# A nanobody against a DUF2200 domain-containing protein

A tryptophan on a helix is the landmark of this site on a bacterial DUF2200 domain-containing protein. The binder is a nanobody, numbered sequentially rather than by an antibody scheme. Every structure and binding verdict here is computed, not measured.

Target: MQFGKVYPLLVSKAEKKGRTKEEADQIISWLTGYTAEAIEDAVQKQVTYGDFFRNAPRLNPNRKQIKGSVCGVRVEEIAEPLMQEIRYLDKLIDELPKERR

Starting binder: QVQLQESGGGLVQPGGSLRLSCAASGFISSIGAMSWVRQAPGEGREWVSSIQVGDDYTYYDDSVKGRFTIARDNVKNTLYLLMDSLKSDDTAVYYCTTLQFGRGPGRLWFVWGQGTQVTVSS

Backbone model:
Amino acid sequence: MQFGKVYPLLVSKAEKKGRTKEEADQIISWLTGYTAEAIEDAVQKQVTYGDFFRNAPRLNPNRKQIKGSVCGVRVEEIAEPLMQEIRYLDKLIDELPKERR
Amino acid sequence: QVQLQESGGGLVQPGGSLRLSCAASGFISSIGAMSWVRQAPGEGREWVSSIQVGDDYTYYDDSVKGRFTIARDNVKNTLYLLMDSLKSDDTAVYYCTTLQFGRGPGRLWFVWGQGTQVTVSS
Repeated sequence: MQFGKVYPLLVSKAEKKGRTKEEADQIISWLTGYTAEAIEDAVQKQVTYGDFFRNAPRLNPNRKQIKGSVCGVRVEEIAEPLMQEIRYLDKLIDELPKERR
Repeated sequence: QVQLQESGGGLVQPGGSLRLSCAASGFISSIGAMSWVRQAPGEGREWVSSIQVGDDYTYYDDSVKGRFTIARDNVKNTLYLLMDSLKSDDTAVYYCTTLQFGRGPGRLWFVWGQGTQVTVSS
């Protein structure tokens, strides 16, 4: 699966909560060390989700403190390394609070 | 609750320098990030630079690499942006923001300051 197919869905989820693309980019950057420009480049180059994480400039070691469930699975209990990285990002976007109106 | 207050903006000539400050009052999560984001008139917000809390890993937008430096003073709980070689394109309101981790629903959230105006004019 290409990261560029998933990235718009992550942004849309944040925007439905009243957040911005820029805030979603800051979350991805926190997790992976990519700048916003590097995220856009990965989307344009159609990199796979696996290559996106494999080539991350710096996976944040504090990501291992992320806990809780997404899609019925606790992220801290996932054994397959790539799936766990993907689910960390899913969990972070899912945890964004709605902007109050 | 964290509150952020920016200062240090002003009017400068092209090629000039400024130092922005962002004083944080309250708790900053030990695994979050602090960032500078700017907004020029009539444009969307543009991420400028970030520093990760804890290990001080830094990121820069390509448009500011080599000219801007992000830094933290952990004792004063203050974020800085040192801006050199300023250009007219750098004119914007500069916001300090933090990415915070908390407890319960909405464990991840952003805190934003009020902004400080930087104007670079010939």

Each round mutates the parent, the best binder so far. Mutated residues belong to the binder, and the residues they touch belong to the target.

## Round 1

Gly32 grazes Trp30, while Gln52 packs against it and hydrogen-bonds to its backbone and to Asn60. Does Gly32Tyr/Gln52Leu bind more tightly than the parent?

Prediction: No, far more weakly. No reliable pose emerges; tyrosine may not fit where glycine sat.

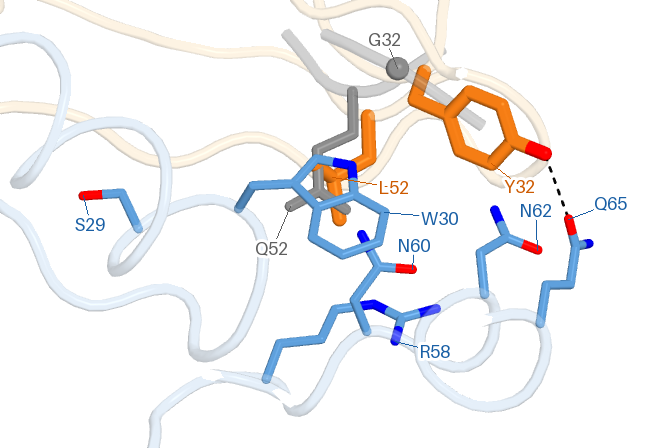
Gly32Tyr/Gln52Leu near target Trp30 and Asn60, with old side chains gray, new ones orange and target residues blue. Only one of the repeated predictions is pictured each time, with dashes for its possible hydrogen bonds; the description keeps to bonds found in a majority of the models.

## Round 2

Arg107 hydrogen-bonds with Lys67 and Glu95, and Leu108 rests against Ile27, Leu92, Glu95 and Leu96. Does Arg107Lys/Leu108Phe raise, lower or preserve binding?

Prediction: It lowers it sharply. The binder's placement becomes uncertain, perhaps because phenylalanine crowds this patch.

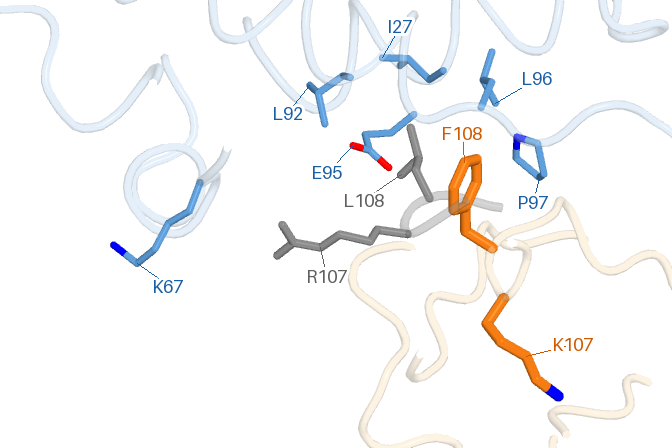
Arg107Lys/Leu108Phe overlaid on the parent's pose, near target Lys67 and Leu92.

## Round 3

Asp55 forms a salt bridge with Arg58, and Gly104 brushes Glu95. Would Asp55Arg/Gly104Gln be an upgrade?

Prediction: No, a large downgrade. No convincing complex forms, plausibly because two positive charges would now meet.

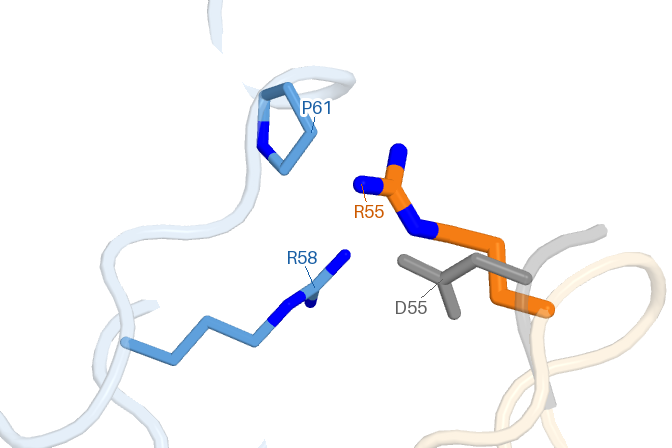
Asp55Arg overlaid on the parent's pose, beside target Arg58.

## Round 4

Gln52 hydrogen-bonds to Trp30 and Asn60, and Trp109 leans on Pro97. Does binding get better or worse with Gln52Val/Trp109Val?

Prediction: Most likely neither, so the parent stays. Val52 only grazes Asn60 and Val109 has no steady partner, suggesting that the old contacts are dispensable.

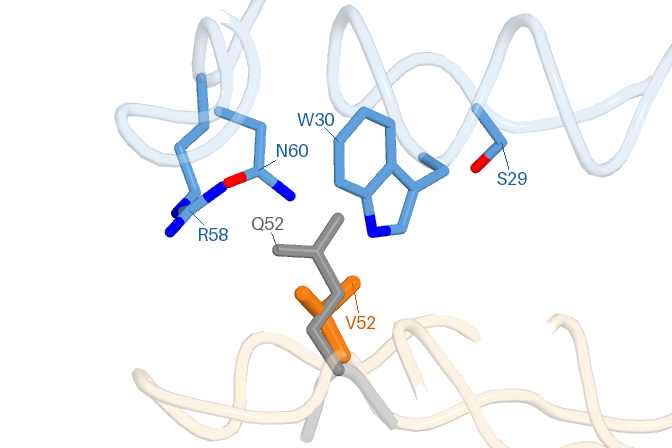
Gln52Val near target Trp30 and Asn60.

## Round 5

Ala33 in CDR1 scarcely reaches Trp30, while Leu108 in CDR3 contacts Ile27, Leu92, Glu95 and Leu96. Is binding impaired by Ala33Met/Leu108Val?

Prediction: Not at all; it is greatly enhanced, and this variant becomes the parent. Met33 packs against Gln26 and Trp30, Val108 keeps Leu92 and Glu95, and binder Leu99 gains Ile27. Methionine may fill a gap while valine eases crowding, but their effects cannot be separated.

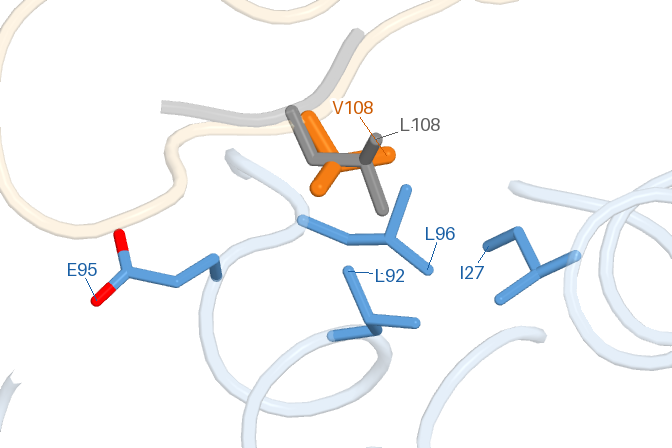
Leu108Val near target Ile27, Leu92 and Glu95.

## Round 6

Ser35 hydrogen-bonds to Gln26, and Arg107 now only skims Glu95 and Pro97. Does Ser35Arg/Arg107Ser bind more tightly than the parent?

Prediction: No, binding is weaker. Arg35 keeps the hydrogen bond and adds a salt bridge to Glu22, but binder Leu99 loses Ile27. Accommodating arginine may disturb nearby packing.

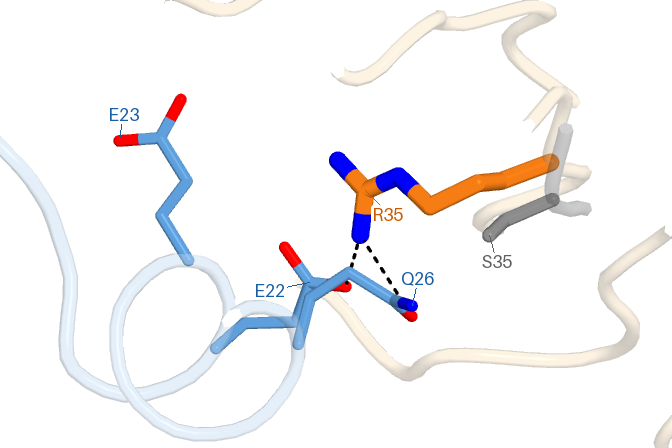
Ser35Arg near target Glu22 and Gln26.

## Round 7

Met33 touches Gln26 and Trp30, and Val108 touches Leu92 and Glu95. Does Met33Trp/Val108Pro raise, lower or preserve binding?

Prediction: It lowers it. Trp33 hydrogen-bonds to Gln26 and meets Ser29 and Trp30, while Pro108 contacts Ile27 and Leu92. These contacts do not explain the decline.

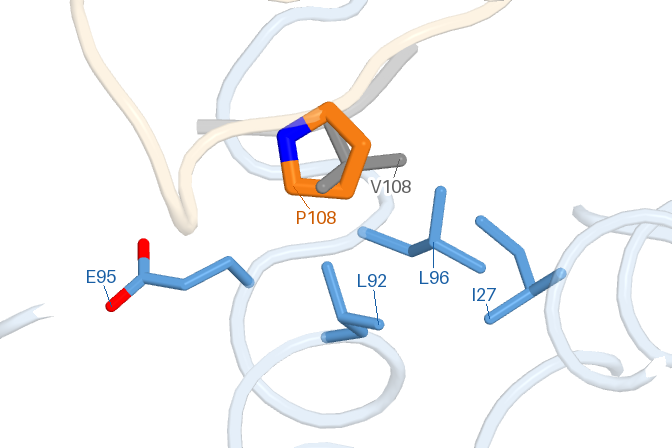
Val108Pro near target Ile27 and Leu92.

## Round 8

Met33 lies against Gln26 and Trp30, and Phe110 spans Glu23, Gln26, Ile27 and Leu96. Would swapping in Met33Asn/Phe110Ser be an upgrade?

Prediction: No, a severe downgrade. No dependable pose remains, probably because small polar side chains cannot replace the hydrophobic packing.

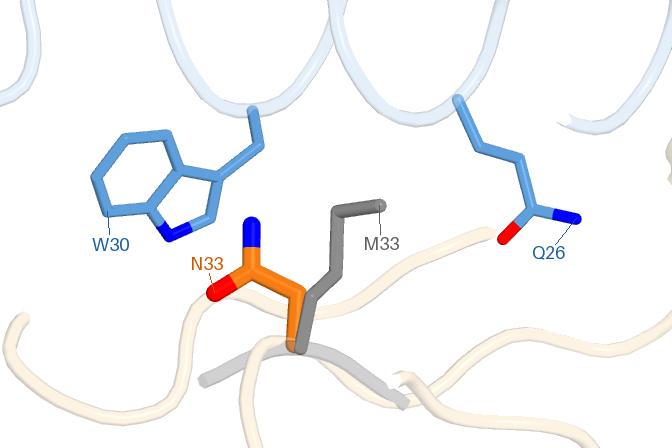
Met33Asn overlaid on the parent's pose, near target Gln26 and Trp30.

## Round 9

Ser35 hydrogen-bonds to Gln26, and Tyr57 in CDR2 rests on Arg58. Does binding get better or worse with Ser35Arg/Tyr57Arg?

Prediction: Much worse, most likely. The binder cannot be placed reliably, and repulsion from target Arg58 may contribute.

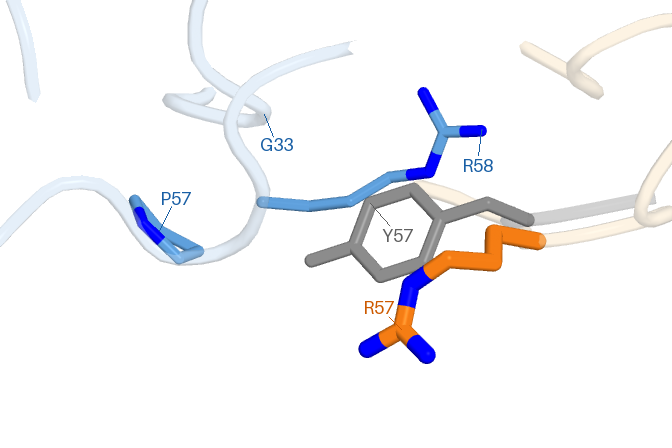
Tyr57Arg overlaid on the parent's pose, near target Pro57 and Arg58.

## Round 10

In CDR3, Pro105 lightly touches Lys67, Lys91 and Glu95, and Trp109 leans on Pro97. Is binding impaired by Pro105Phe/Trp109Ile?

Prediction: No, it is enhanced, and both mutations carry forward. Phe105 nestles among Trp30, Gln65, Ile66 and Leu92, and binder Val108 gains a backbone hydrogen bond with Glu95. Ile109 has no steady contact, so the new ring is a plausible cause, though it is not tested alone.

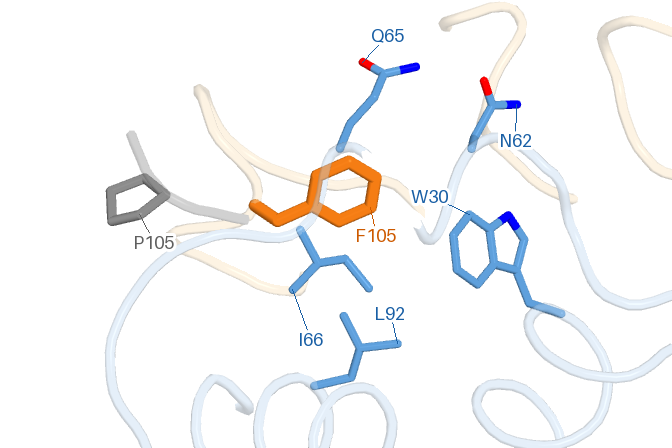
Pro105Phe near target Trp30, Ile66 and Leu92, with the old binder overlaid on the new pose.

## Round 11

Met33 contacts Gln26 and Trp30, and Val108 now contacts Ile27, Leu92, Glu95 and Leu96. Does Met33Val/Val108Gly bind more tightly than the parent?

Prediction: No, far more weakly. Val33 has no lasting contact, Gly108 merely brushes Pro97, and CDR2 loses hydrogen bonds to the target backbone. Both replacements seem too short.

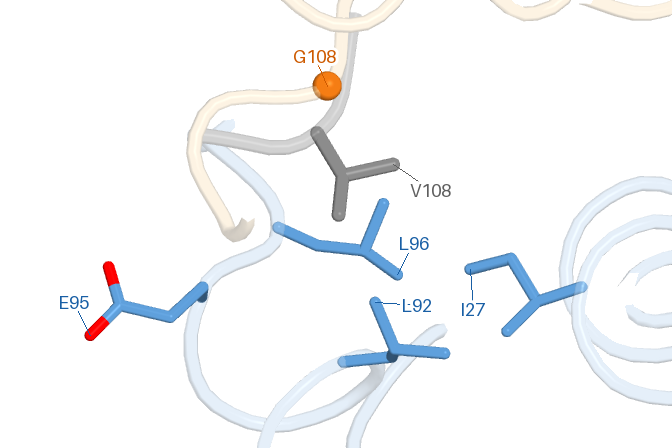
Val108Gly near target Leu92, Glu95 and Leu96.

## Round 12

Gly106 grazes Glu95, and Phe110 covers Glu23, Gln26, Ile27 and Leu96. Does Gly106Gln/Phe110Tyr raise, lower or preserve binding?

Prediction: It lowers it greatly. Gln106 still grazes Glu95, but Tyr110 loses Ile27 and Leu96. Its hydroxyl may be unwelcome against those nonpolar residues.

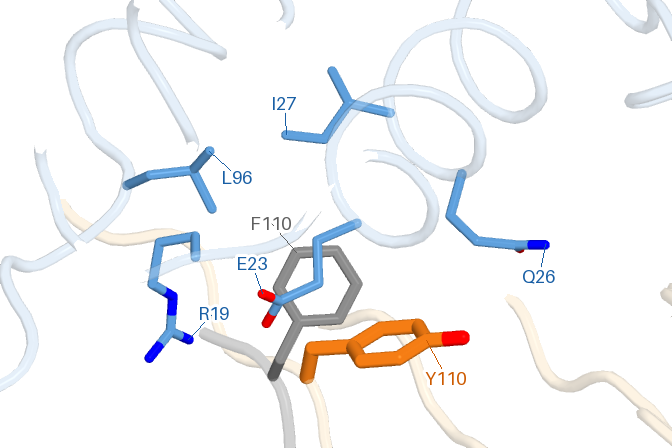
Phe110Tyr near target Glu23, Ile27 and Leu96.

## Round 13

Tyr59 hydrogen-bonds to the Ser29 backbone and lies along Ser29, Gly33 and Tyr34. Val108 occupies the patch around Leu92. Would Tyr59Val/Val108Lys be an upgrade?

Prediction: No, a downgrade. Val59 touches only Thr35, and Lys108 only Leu92. Both positions lose their hydrogen bonds, and a charge probably suits the patch poorly.

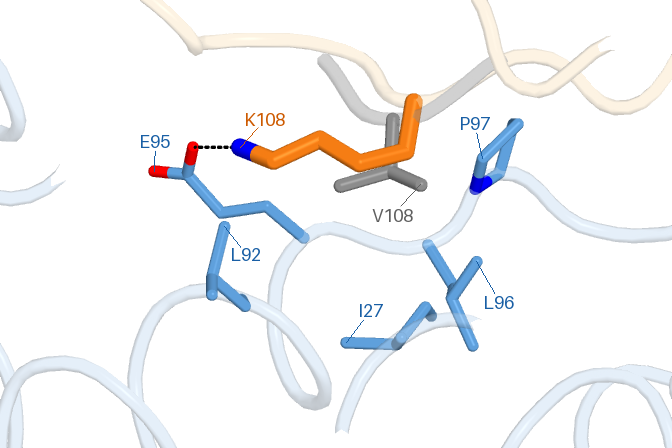
Val108Lys near target Leu92 and Glu95.

## Round 14

Phe105 meets Trp30, Gln65, Ile66 and Leu92, and Val108 pairs backbone to backbone with Glu95. Does binding get better or worse with Phe105Leu/Val108Pro?

Prediction: Far worse, most likely. Both positions lose Leu92, and proline lacks the amide hydrogen to donate to Glu95. Either loss could matter.

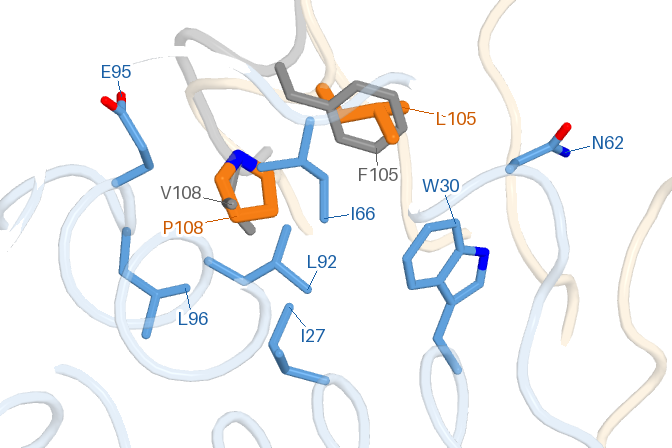
Phe105Leu/Val108Pro near target Trp30, Leu92 and Glu95.

## Round 15

Phe101 bridges Trp30 and Leu92, while Arg107 skims Glu95. Is binding impaired by Phe101Met/Arg107Ile?

Prediction: Yes, heavily. Met101 keeps only Trp30, Ile107 has no steady partner, and binder Val108 loses its backbone bond to Glu95. The ring may help brace CDR3.

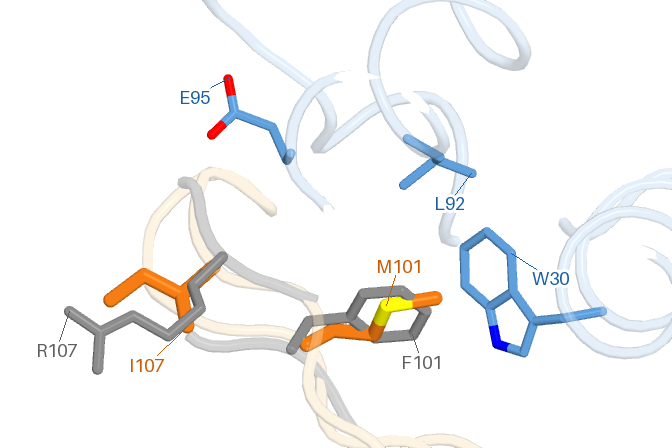
Phe101Met/Arg107Ile near target Trp30, Leu92 and Glu95.

## Round 16

Met33 and Phe105 both press against Trp30, with Phe105 also reaching Gln65, Ile66 and Leu92. Does Met33Arg/Phe105Leu bind more tightly than the parent?

Prediction: No, binding is much weaker. Arg33 keeps Trp30 and hydrogen-bonds to Ser29, which binder Tyr59 releases. Leu105 loses Trp30 and Leu92. The new polar contacts apparently cannot repay these losses.

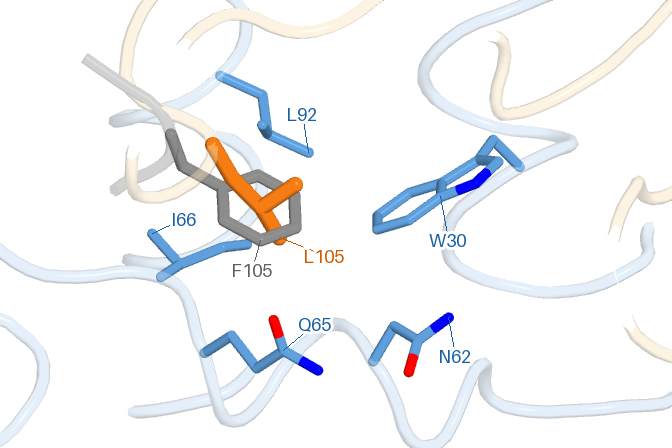
Phe105Leu near target Trp30, Ile66 and Leu92.

## Round 17

Gly104 brushes Gln65 and Lys67, and Gly106 brushes Glu95. Does Gly104Ser/Gly106Thr raise, lower or preserve binding?

Prediction: It roughly preserves it, and the parent stays. Ser104 settles against Lys67, while Thr106 still hardly reaches Glu95. These peripheral positions seem to tolerate small polar side chains.

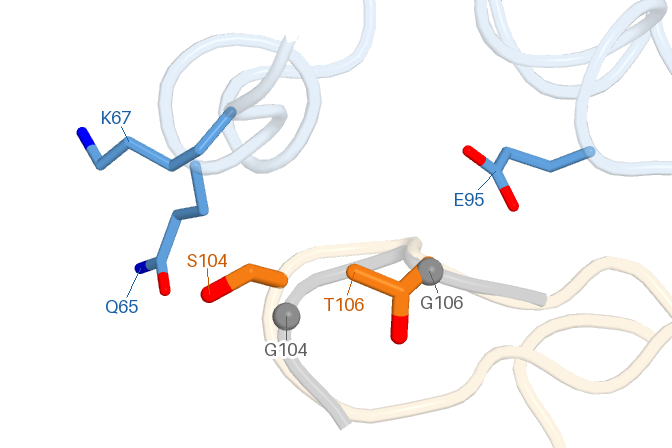
Gly104Ser/Gly106Thr near target Lys67 and Glu95.

## Round 18

Ile31 touches Asn62 and hydrogen-bonds through its backbone to Trp30, while Ile109 has no steady contact. Would Ile31Met/Ile109Trp be an upgrade?

Prediction: Yes, an upgrade, giving a new parent. Met31 keeps those contacts and adds Gln65, while the restored Trp109 finds no lasting partner. Methionine's reach may help, although an indirect effect of Trp109 is possible.

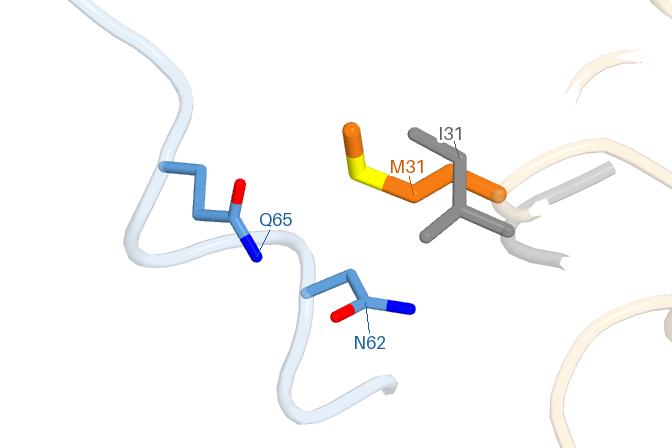
Ile31Met near target Asn62 and Gln65.

## Round 19

Val108 contacts Leu92, Glu95 and Leu96, and Phe110 covers Glu23, Gln26, Ile27 and Leu96. Does binding get better or worse with Val108Ile/Phe110Lys?

Prediction: Much worse, most likely. Lys110 gains a salt bridge with Glu22 and a hydrogen bond to Gln26 but leaves Ile27 and Leu96, and Ile108 lacks the backbone bond to Glu95. Charge pairing seems a poor substitute for the ring's packing.

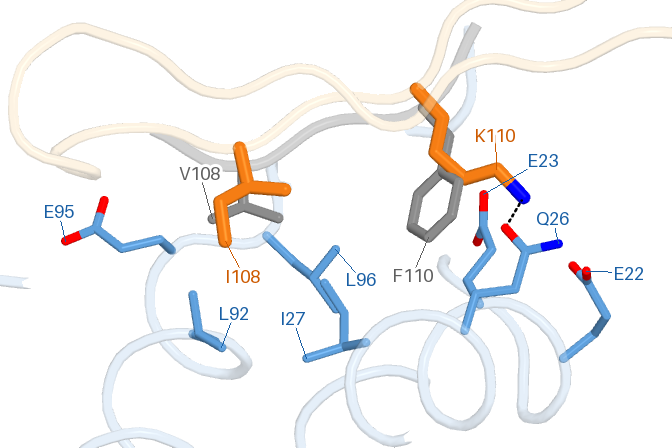
Val108Ile/Phe110Lys near target Glu22, Ile27 and Leu96.

## What this target wants

The best design comes from round 18 and is predicted to bind far better than the start. It carries Ile31Met/Ala33Met/Pro105Phe/Leu108Val.

Final binder: QVQLQESGGGLVQPGGSLRLSCAASGFISSMGMMSWVRQAPGEGREWVSSIQVGDDYTYYDDSVKGRFTIARDNVKNTLYLLMDSLKSDDTAVYYCTTLQFGRGFGRVWFVWGQGTQVTVSS

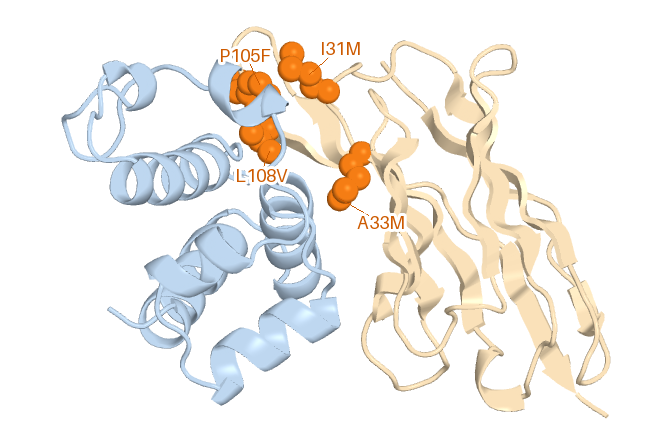
The final complex, with the target pale blue, the binder pale orange and side chains that differ from the start as orange spheres.

The predictions favor hydrophobic packing around target Trp30, using flexible methionines at binder positions 31 and 33 and phenylalanines at 101 and 105 that also reach target Leu92. On the adjoining patch of target Ile27, Leu92 and Leu96, they favor binder Phe110 and a compact Val108 whose backbone bonds to target Glu95. In CDR2, they support keeping acidic Asp55 and aromatic Tyr57 beside target Arg58, and Tyr59 against target Ser29. Binder positions 52, 104, 106 and 109 appear to tolerate some changes.

The predictions disfavor positive charge facing target Arg58, polar replacements for binder Phe110, glycine, proline or bulky residues at 108, and salt bridges gained at the cost of packing. Because the mutations come in pairs, each single-position preference remains an inference.